Designing a minibinder against a Planctomycetota nucleotidyltransferase domain

The binder covers a surface formed by a helix, strand residues and loops on a nucleotidyltransferase domain-containing protein from Planctomycetota. Aromatic and aliphatic side chains lie there among acidic ones.

Target sequence: MDKNAVLEILSRFRKALESKDIRIAKMILFGSYATGTYKEGSDIDVVVISEDFSGKDYWERIDILSDAIYKVFEPIEAVAMTLEEWEKKESSVVDYVKDGEVIYG

Starting binder, 83 residues: MKGLSPKQRRNLNFFLRRFMNLFNYFIRHYEAVKGKSPEALREVLDEYARRFRKLIERYAERIGIDADDLRELAEERVERYLQ

The predicted pose of the binder on its target:
Amino acid sequence: MDKNAVLEILSRFRKALESKDIRIAKMILFGSYATGTYKEGSDIDVVVISEDFSGKDYWERIDILSDAIYKVFEPIEAVAMTLEEWEKKESSVVDYVKDGEVIYG
Amino acid sequence: MKGLSPKQRRNLNFFLRRFMNLFNYFIRHYEAVKGKSPEALREVLDEYARRFRKLIERYAERIGIDADDLRELAEERVERYLQ
């Protein structure tokens, strides 16, 4: 799957999230598709940043992401954050997304 | 399991990825609360069980296989993971 196909899938994913009242501030592609090392069967790794995750616990965020991923039905691996969480992100998250590409916002 | 179309097998693989993601999250939270309180542990188990049931039901329908068969495949995947 090439980069243009990934961007189209992530556009559908963003729209699925927005239909659940999650207004997307930023989406960051990371992992193999961001570094160009992807292979057949690679996951699409993305960070989703929205203030609408504020006040939602991890189970609620999992439900929102799971429903949107099911609707798109593509191998998306997503992490949900608020802007504050993104700006204060721990070192382990920073290591994974340091080569990330902002694809929206 | 045998006799799945290429599309059914691809959808089964998508399910297994989603399931292992949920299972790994369950394990991390179980590890965080084990030995602390029975109520905290019960809550993690209940949240996991509810989401596992939902995952099985919607994916079994989408793949076109029996929900009990899909559950058995998920359990087999966990057993292989724990080896």
């Amino acid at each position: 799957m090439d980069k243009n196909a990934v961007l189209e899938i992530l556009s559908r994913f963003r729209k699925a999230l927005e239909s659940k009242d999650i207004r997307i501030a930023k989406m960051i592609l990371f992992g193999s598709y961001a570094t160009g090392t992807y292979k057949e069967g690679s996951d699409i790794d993305v960070v989703v940043i929205s203030e609408d995750f504020s006040g939602k616990d991890y189970w609620e965020r999992i439900d929102i992401l799971s429903d949107a991923i099911y609707k798109v039905f593509e191998p998306i691996e997503a992490v949900a954050m608020t802007l504050e969480e993104w700006e204060k992100k721990e070192s382990s998250v920073v290591d994974y997304v340091k080569d990330g590409e902002v694809i929206y916002g | 399991m045998k006799g799945l179309s290429p599309k059914q097998r691809r959808n089964l693989n998508f399910f297994l990825r989603r399931f292992m993601n949920l299972f790994n999250y369950f394990i991390r939270h179980y590890e965080a609360v084990k030995g602390k309180s029975p109520e905290a542990l019960r809550e993690v188990l209940d949240e996991y069980a509810r989401r596992f049931r939902k995952l099985i039901e919607r994916y079994a329908e989408r793949i076109g296989i029996d929900a009990d068969d899909l559950r058995e495949l998920a359990e087999e995947r966990v057993e292989r993971y724990l080896q």

The binder's first helix runs from the target's Phe73 and Pro75, past Asp43 and Glu77, to Tyr58 and Trp59. Its second helix meets the target's Trp59, Asp63, Asp67, Tyr70 and Phe73. All structures and outcomes here are computed predictions about the interface, not measurements.

Each variant is built on and compared with the current lead, initially the starting design. Substituted residues are always the binder's, and the partners they touch are the target's.

1. Problem: Binder Arg62, on the second helix, rests against target Tyr70 and Phe73. What does R62Q do? Solution: It ranks lower. Gln62 keeps only Phe73, and binder Arg58 loses its backbone hydrogen bond with Tyr70. The shorter side chain probably covers the aromatic pair less well.

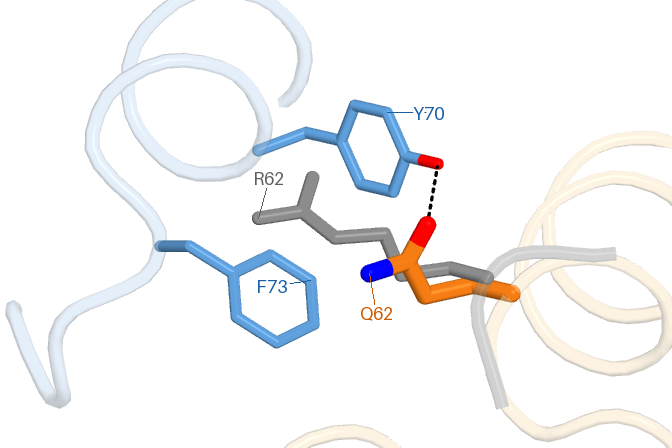
R62Q beside target Tyr70 and Phe73, with the old side chain gray, the new one orange and target residues blue. Here and below, any dashes link polar atoms that lie close in one sampled model; the description keeps to bonds found in a majority of the models.

2. Problem: Binder Tyr25 contacts Tyr58, Trp59 and Ile62; Tyr48 grazes Trp59; Tyr59 and Arg62 both meet Tyr70 and Phe73. How does Y25F/Y48V/Y59F/R62Y fare? Solution: It is expected to hurt badly. No reliable binding arrangement emerges, and the blame cannot be divided among the substitutions.

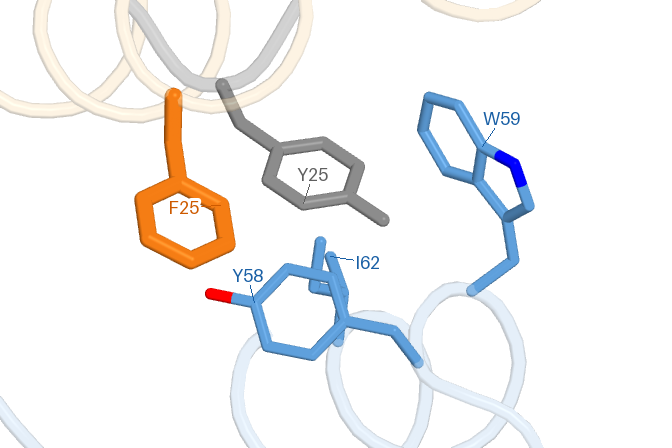
Y25F with target Tyr58, Trp59 and Ile62.

3. Problem: Binder Arg58 forms a salt bridge with Asp67 and both packs and hydrogen-bonds with Tyr70. What follows from R58E? Solution: The variant ranks far lower and cannot be placed with confidence. Glutamate would face the negative Asp67, so repulsion is a plausible cause.

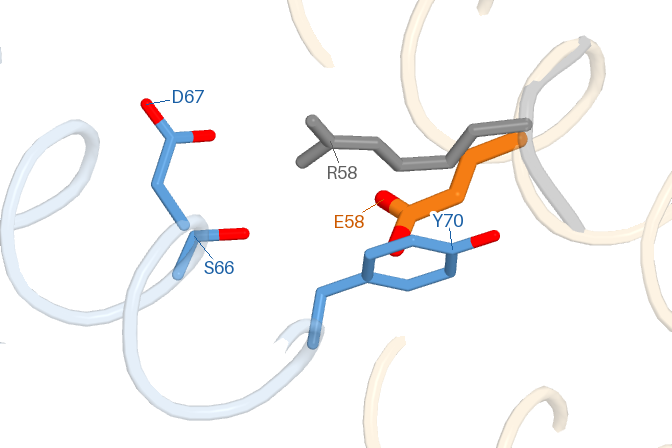
R58E near target Ser66, Asp67 and Tyr70.

4. Problem: Binder Phe14, on the first helix, lies against Phe73 and Pro75, while Arg58 pairs with Asp67. What about F14W/R58H? Solution: The pair is computed to be strongly unfavorable. Trp14 adds Ile69 and Glu74, but His58 lacks the salt bridge, and binder Arg18 loses its links to Ile76 and Glu77. The larger ring may displace its neighbor, though either substitution could be responsible.

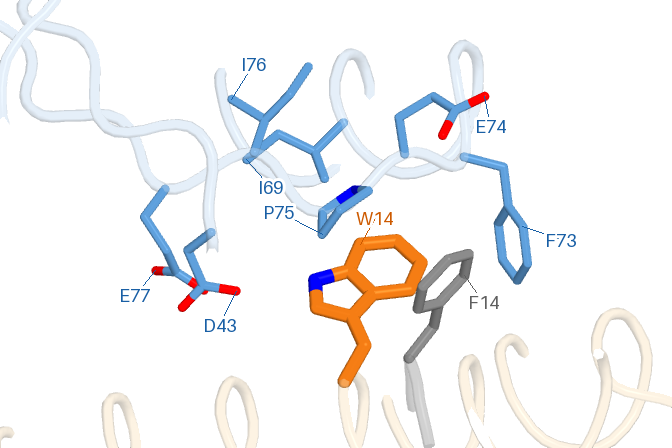
F14W among target Ile69, Phe73, Glu74 and Pro75.

5. Problem: Binder Glu47 leans on Trp59, and Arg58 on Asp67 and Tyr70. Where does E47D/R58Y rank? Solution: Far lower, with no dependable placement. Shortening one side chain and making the other aromatic may disturb the second helix's fit, but neither effect is isolated.

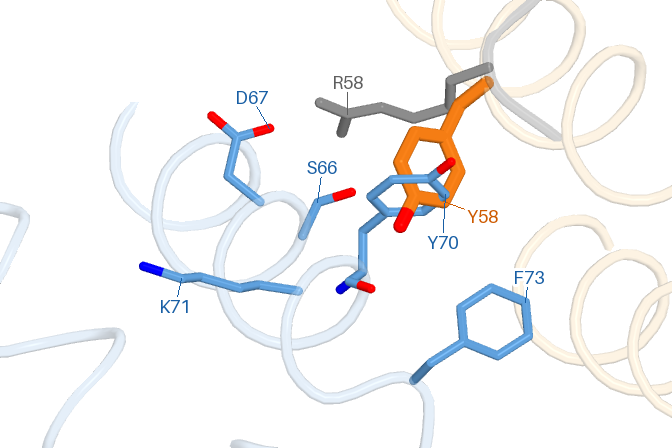
R58Y near target Asp67, Tyr70 and Phe73.

6. Problem: Binder Arg18 touches Ile69, hydrogen-bonds to the Ile76 backbone and pairs with Glu77; Arg51 contacts Trp59 and pairs with Asp63. What does R18K/R51N do? Solution: It is expected to hurt greatly, and the binder's position becomes uncertain. Lysine offers fewer hydrogen bonds and asparagine no charge; either loss might matter.

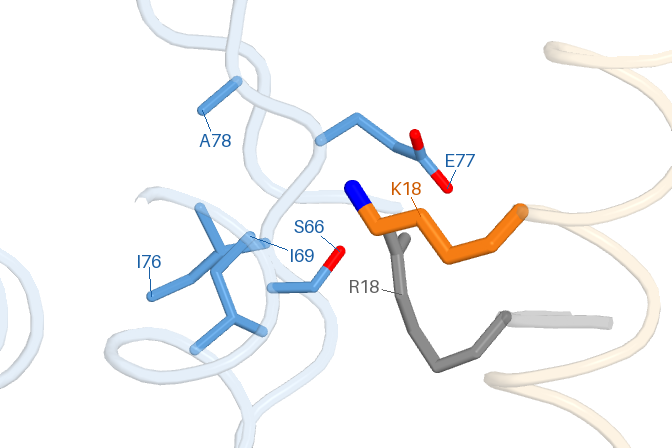
R18K near target Ile69, Ile76 and Glu77.

7. Problem: Take binder Arg51 alone, with its partners Trp59 and Asp63. How does R51Y compare? Solution: It ranks much lower. Tyr51 hydrogen-bonds to Ser66 but gives up both original partners. Arginine probably suits this spot because it can lie along a ring while pairing with an acid.

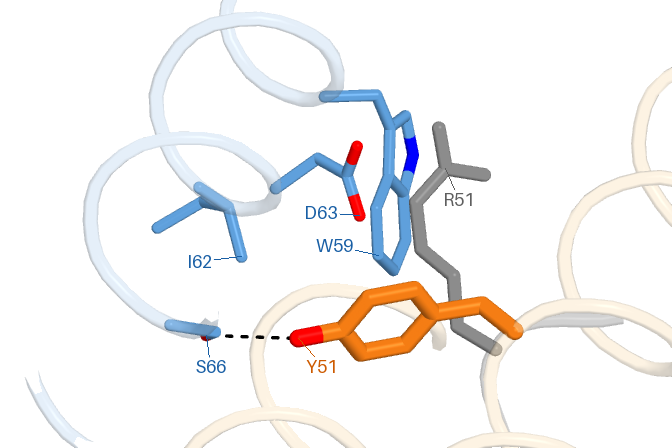
R51Y with target Trp59, Asp63 and Ser66.

8. Problem: Binder Tyr25, on the first helix, sits against Tyr58, Trp59 and Ile62. What comes of Y25V? Solution: It is computed to be favorable and becomes the current lead. Val25 only brushes Tyr58, but binder Arg17 gains packing with Gly41 and Pro75, and Asn21 a hydrogen bond to Asp43. Removing bulk may let the helix settle better.

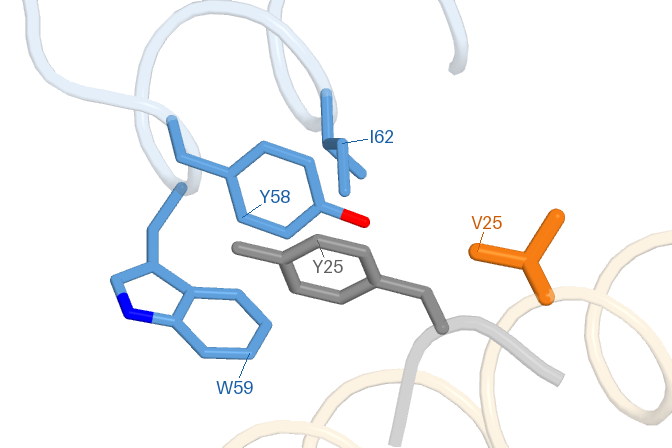
Y25V beside target Tyr58, Trp59 and Ile62.

9. Problem: Binder Arg18 meets Ile69 and Glu77, Glu47 meets Trp59, Arg58 meets Asp67 and Tyr70, and Arg62 meets Tyr70 and Phe73. What of R18Y/E47N/R58K/R62L? Solution: The set is expected to hurt severely. Without a credible model of the complex, contacts cannot explain why.

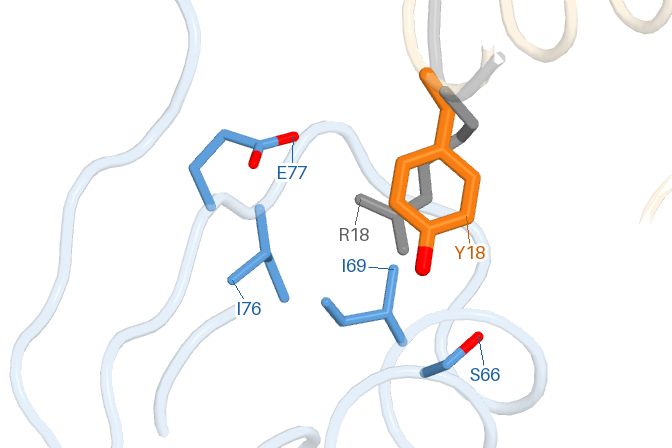
R18Y near target Ser66, Ile69 and Glu77.

10. Problem: Binder Phe14 now touches Phe73, Glu74 and Pro75, and His29 touches Tyr58 and Trp59. How does F14Y/H29V fare? Solution: It ranks about level, so the current lead stays. Both new residues keep the same partners, suggesting some tolerance at these positions.

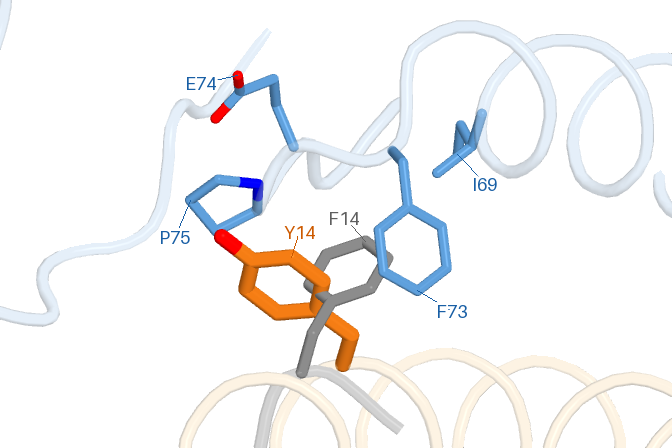
F14Y with target Phe73, Glu74 and Pro75.

11. Problem: Binder Arg17 hydrogen-bonds to the Gly41 backbone, pairs with Asp43 and contacts Pro75. What does R17I do? Solution: It is computed to be highly unfavorable. The binder docks differently, with Ile17 against Tyr58. In this design, arginine's polar links apparently help hold the helix in place.

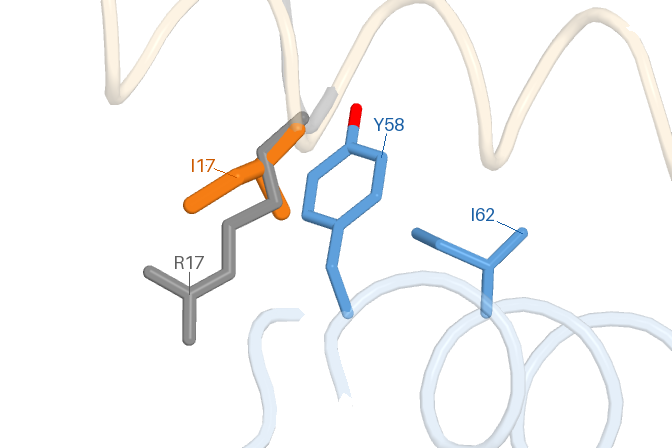
R17I with target Tyr58 and Ile62.

12. Problem: Binder Phe14 covers Phe73, Glu74 and Pro75, while Arg58 engages Asp67 and Tyr70. Where does F14A/R58L land? Solution: It ranks far lower, with no trustworthy docking. Alanine may leave the loop uncovered, but leucine's share in the result is unknown.

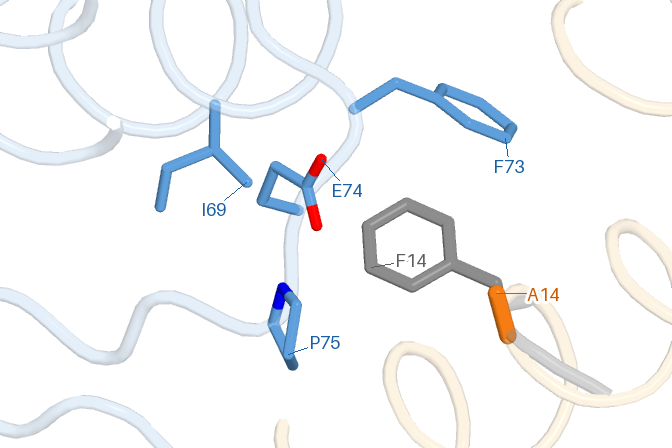
F14A near target Phe73, Glu74 and Pro75.

13. Problem: In the current lead, binder Tyr48 on the second helix hydrogen-bonds to Tyr58 and packs against Trp59. What happens with Y48F? Solution: It is expected to hurt considerably. Phe48 makes no lasting contact, and binder Glu43 loses a hydrogen bond to Trp59. The hydroxyl probably helps position this end of the binder.

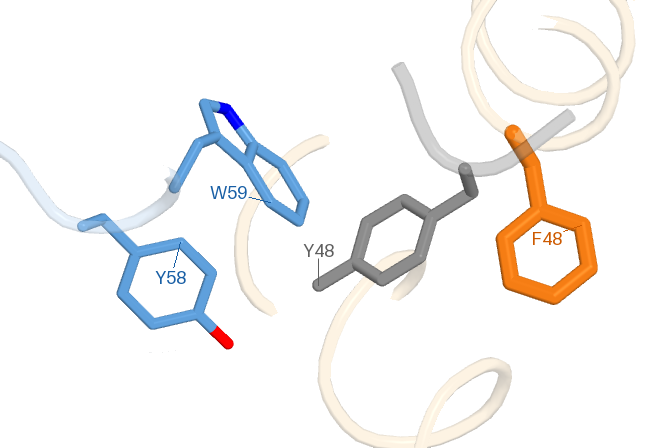
Y48F with target Tyr58 and Trp59.

14. Problem: Binder Asn21 hydrogen-bonds to Asp43 and Glu77. How does N21M compare? Solution: It is computed to be roughly neutral and is not kept. Met21 lies against Ile62, Ile69 and Glu77, so new nonpolar packing may just offset the lost hydrogen bonds.

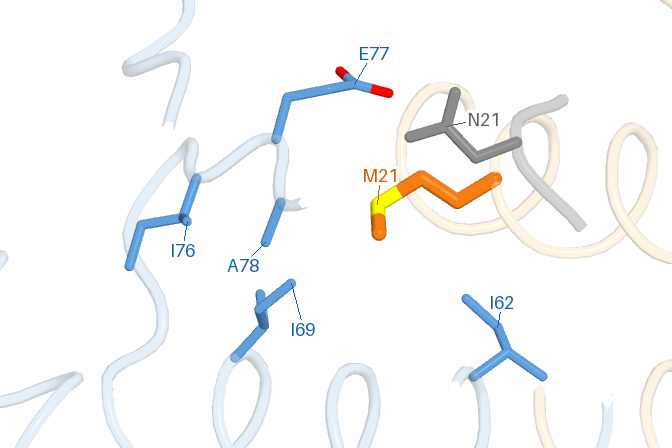
N21M among target Ile62, Ile69 and Glu77.

15. Problem: Binder Phe14 covers Phe73, Glu74 and Pro75; Arg18 meets Ile69 and Glu77; Arg28 has no regular partner; Glu47 touches Trp59. What does F14I/R18V/R28Y/E47Q do? Solution: It ranks higher and becomes the current lead. Ile14 keeps the loop contacts, Val18 sits against Ser66 and Ile69, Tyr28 reaches Tyr58, and Gln47 adds a hydrogen bond to Trp59. A closer fit may outweigh the lost Glu77 salt bridge, though no single substitution can be credited.

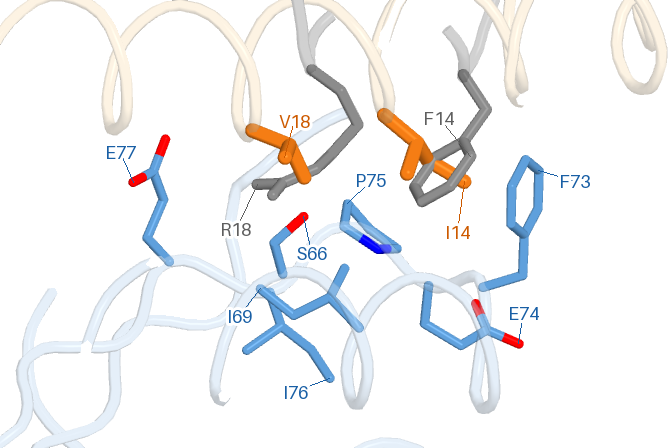
F14I and R18V with target Ser66, Ile69, Phe73 and Pro75.

16. Problem: Binder Arg58 still pairs with Asp67 and rests on Tyr70. What follows from R58N? Solution: The ranking hardly moves, and arginine stays. Asn58 keeps Tyr70 without the salt bridge, which therefore seems dispensable in this design. A neutral amide would also avoid the repulsion proposed for glutamate.

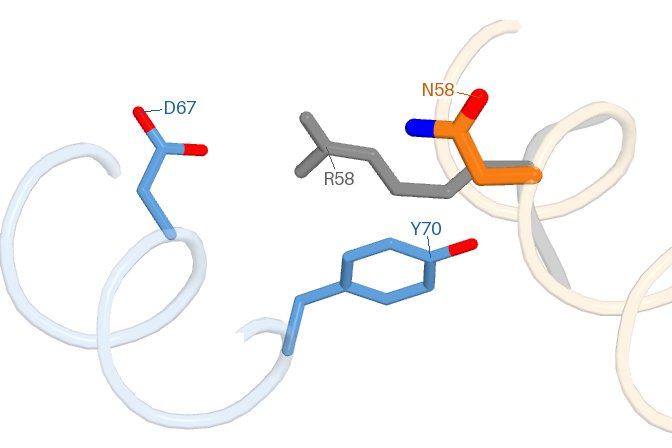
R58N beside target Asp67 and Tyr70.

17. Problem: Binder Arg17 bonds to Gly41 and Asp43 and touches Pro75 and Glu77; Asn21 hydrogen-bonds to Glu77. How does R17I/N21M fare? Solution: It is expected to help and is carried forward. Ile17 lies against Asp43, Pro75 and Glu77, while Met21 reaches Ile62, Leu65, Ile69, Glu77 and Ala78. Neither helped alone earlier. Methionine's packing may now supply the anchoring arginine provided, but the substitutions from variant 15 could also contribute.

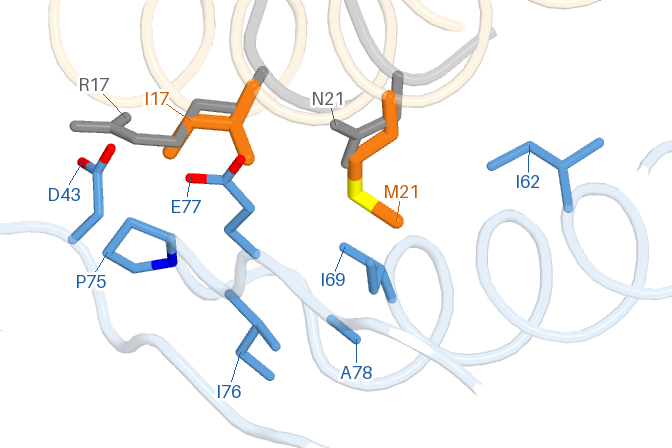
R17I and N21M with target Asp43, Ile62, Ile69, Pro75 and Glu77.

18. Problem: Binder Lys2 has no stable contact; Asn13 skims Gly41, Asp43 and Pro75; His29 meets Tyr58 and Trp59; Arg62 meets Tyr70 and Phe73. What about K2P/N13R/H29E/R62P? Solution: It ranks about the same and is not kept. Pro2 stays unengaged, and Arg13 bonds to Gly41 and Asp43, but Glu29 loses Tyr58 and Pro62 loses Tyr70. Gains and losses may cancel.

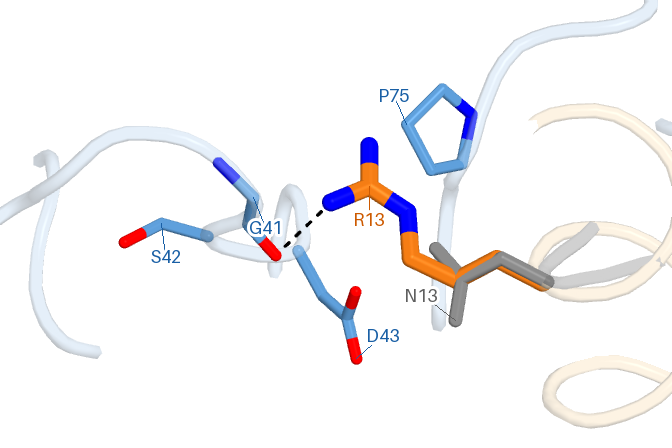
N13R near target Gly41, Asp43 and Pro75.

The best design is variant 17, carrying F14I/R17I/R18V/N21M/Y25V/R28Y/E47Q. It ranks far higher than the start, and its interface is predicted with confidence.

Final sequence: MKGLSPKQRRNLNIFLIVFMMLFNVFIYHYEAVKGKSPEALREVLDQYARRFRKLIERYAERIGIDADDLRELAEERVERYLQ

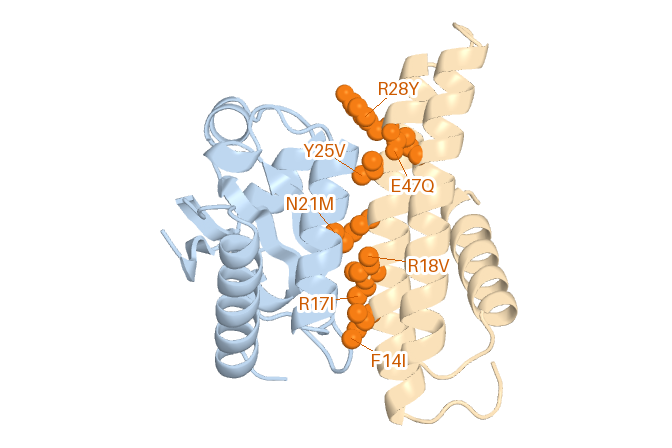
The final complex, with the target pale blue, the binder pale orange and side chains that differ from the start as orange spheres.

What does this target want from a binder? Along the first helix, the predictions favor nonpolar side chains of moderate size: Ile14 and Ile17 by the target's Pro75, Val18 against Ile69, and a long Met21 reaching among Ile62, Leu65, Ile69 and Ala78. Beside the target's Tyr58 and Trp59, they favor compact Val25, accompanied by Tyr28 and His29. Several of these arrived together, so the evidence supports them as a set.

On the second helix, the predictions favor keeping Tyr48 with its hydroxyl, Arg51 against the target's Trp59 and Asp63, and Arg62 over Tyr70 and Phe73, which binder Tyr59 also covers. Position 58 accepts arginine or, in the design tested, asparagine. They argue against an acid facing the target's Asp67, tyrosine at binder position 51, and removing the binder's Arg17 before the surrounding nonpolar packing is in place.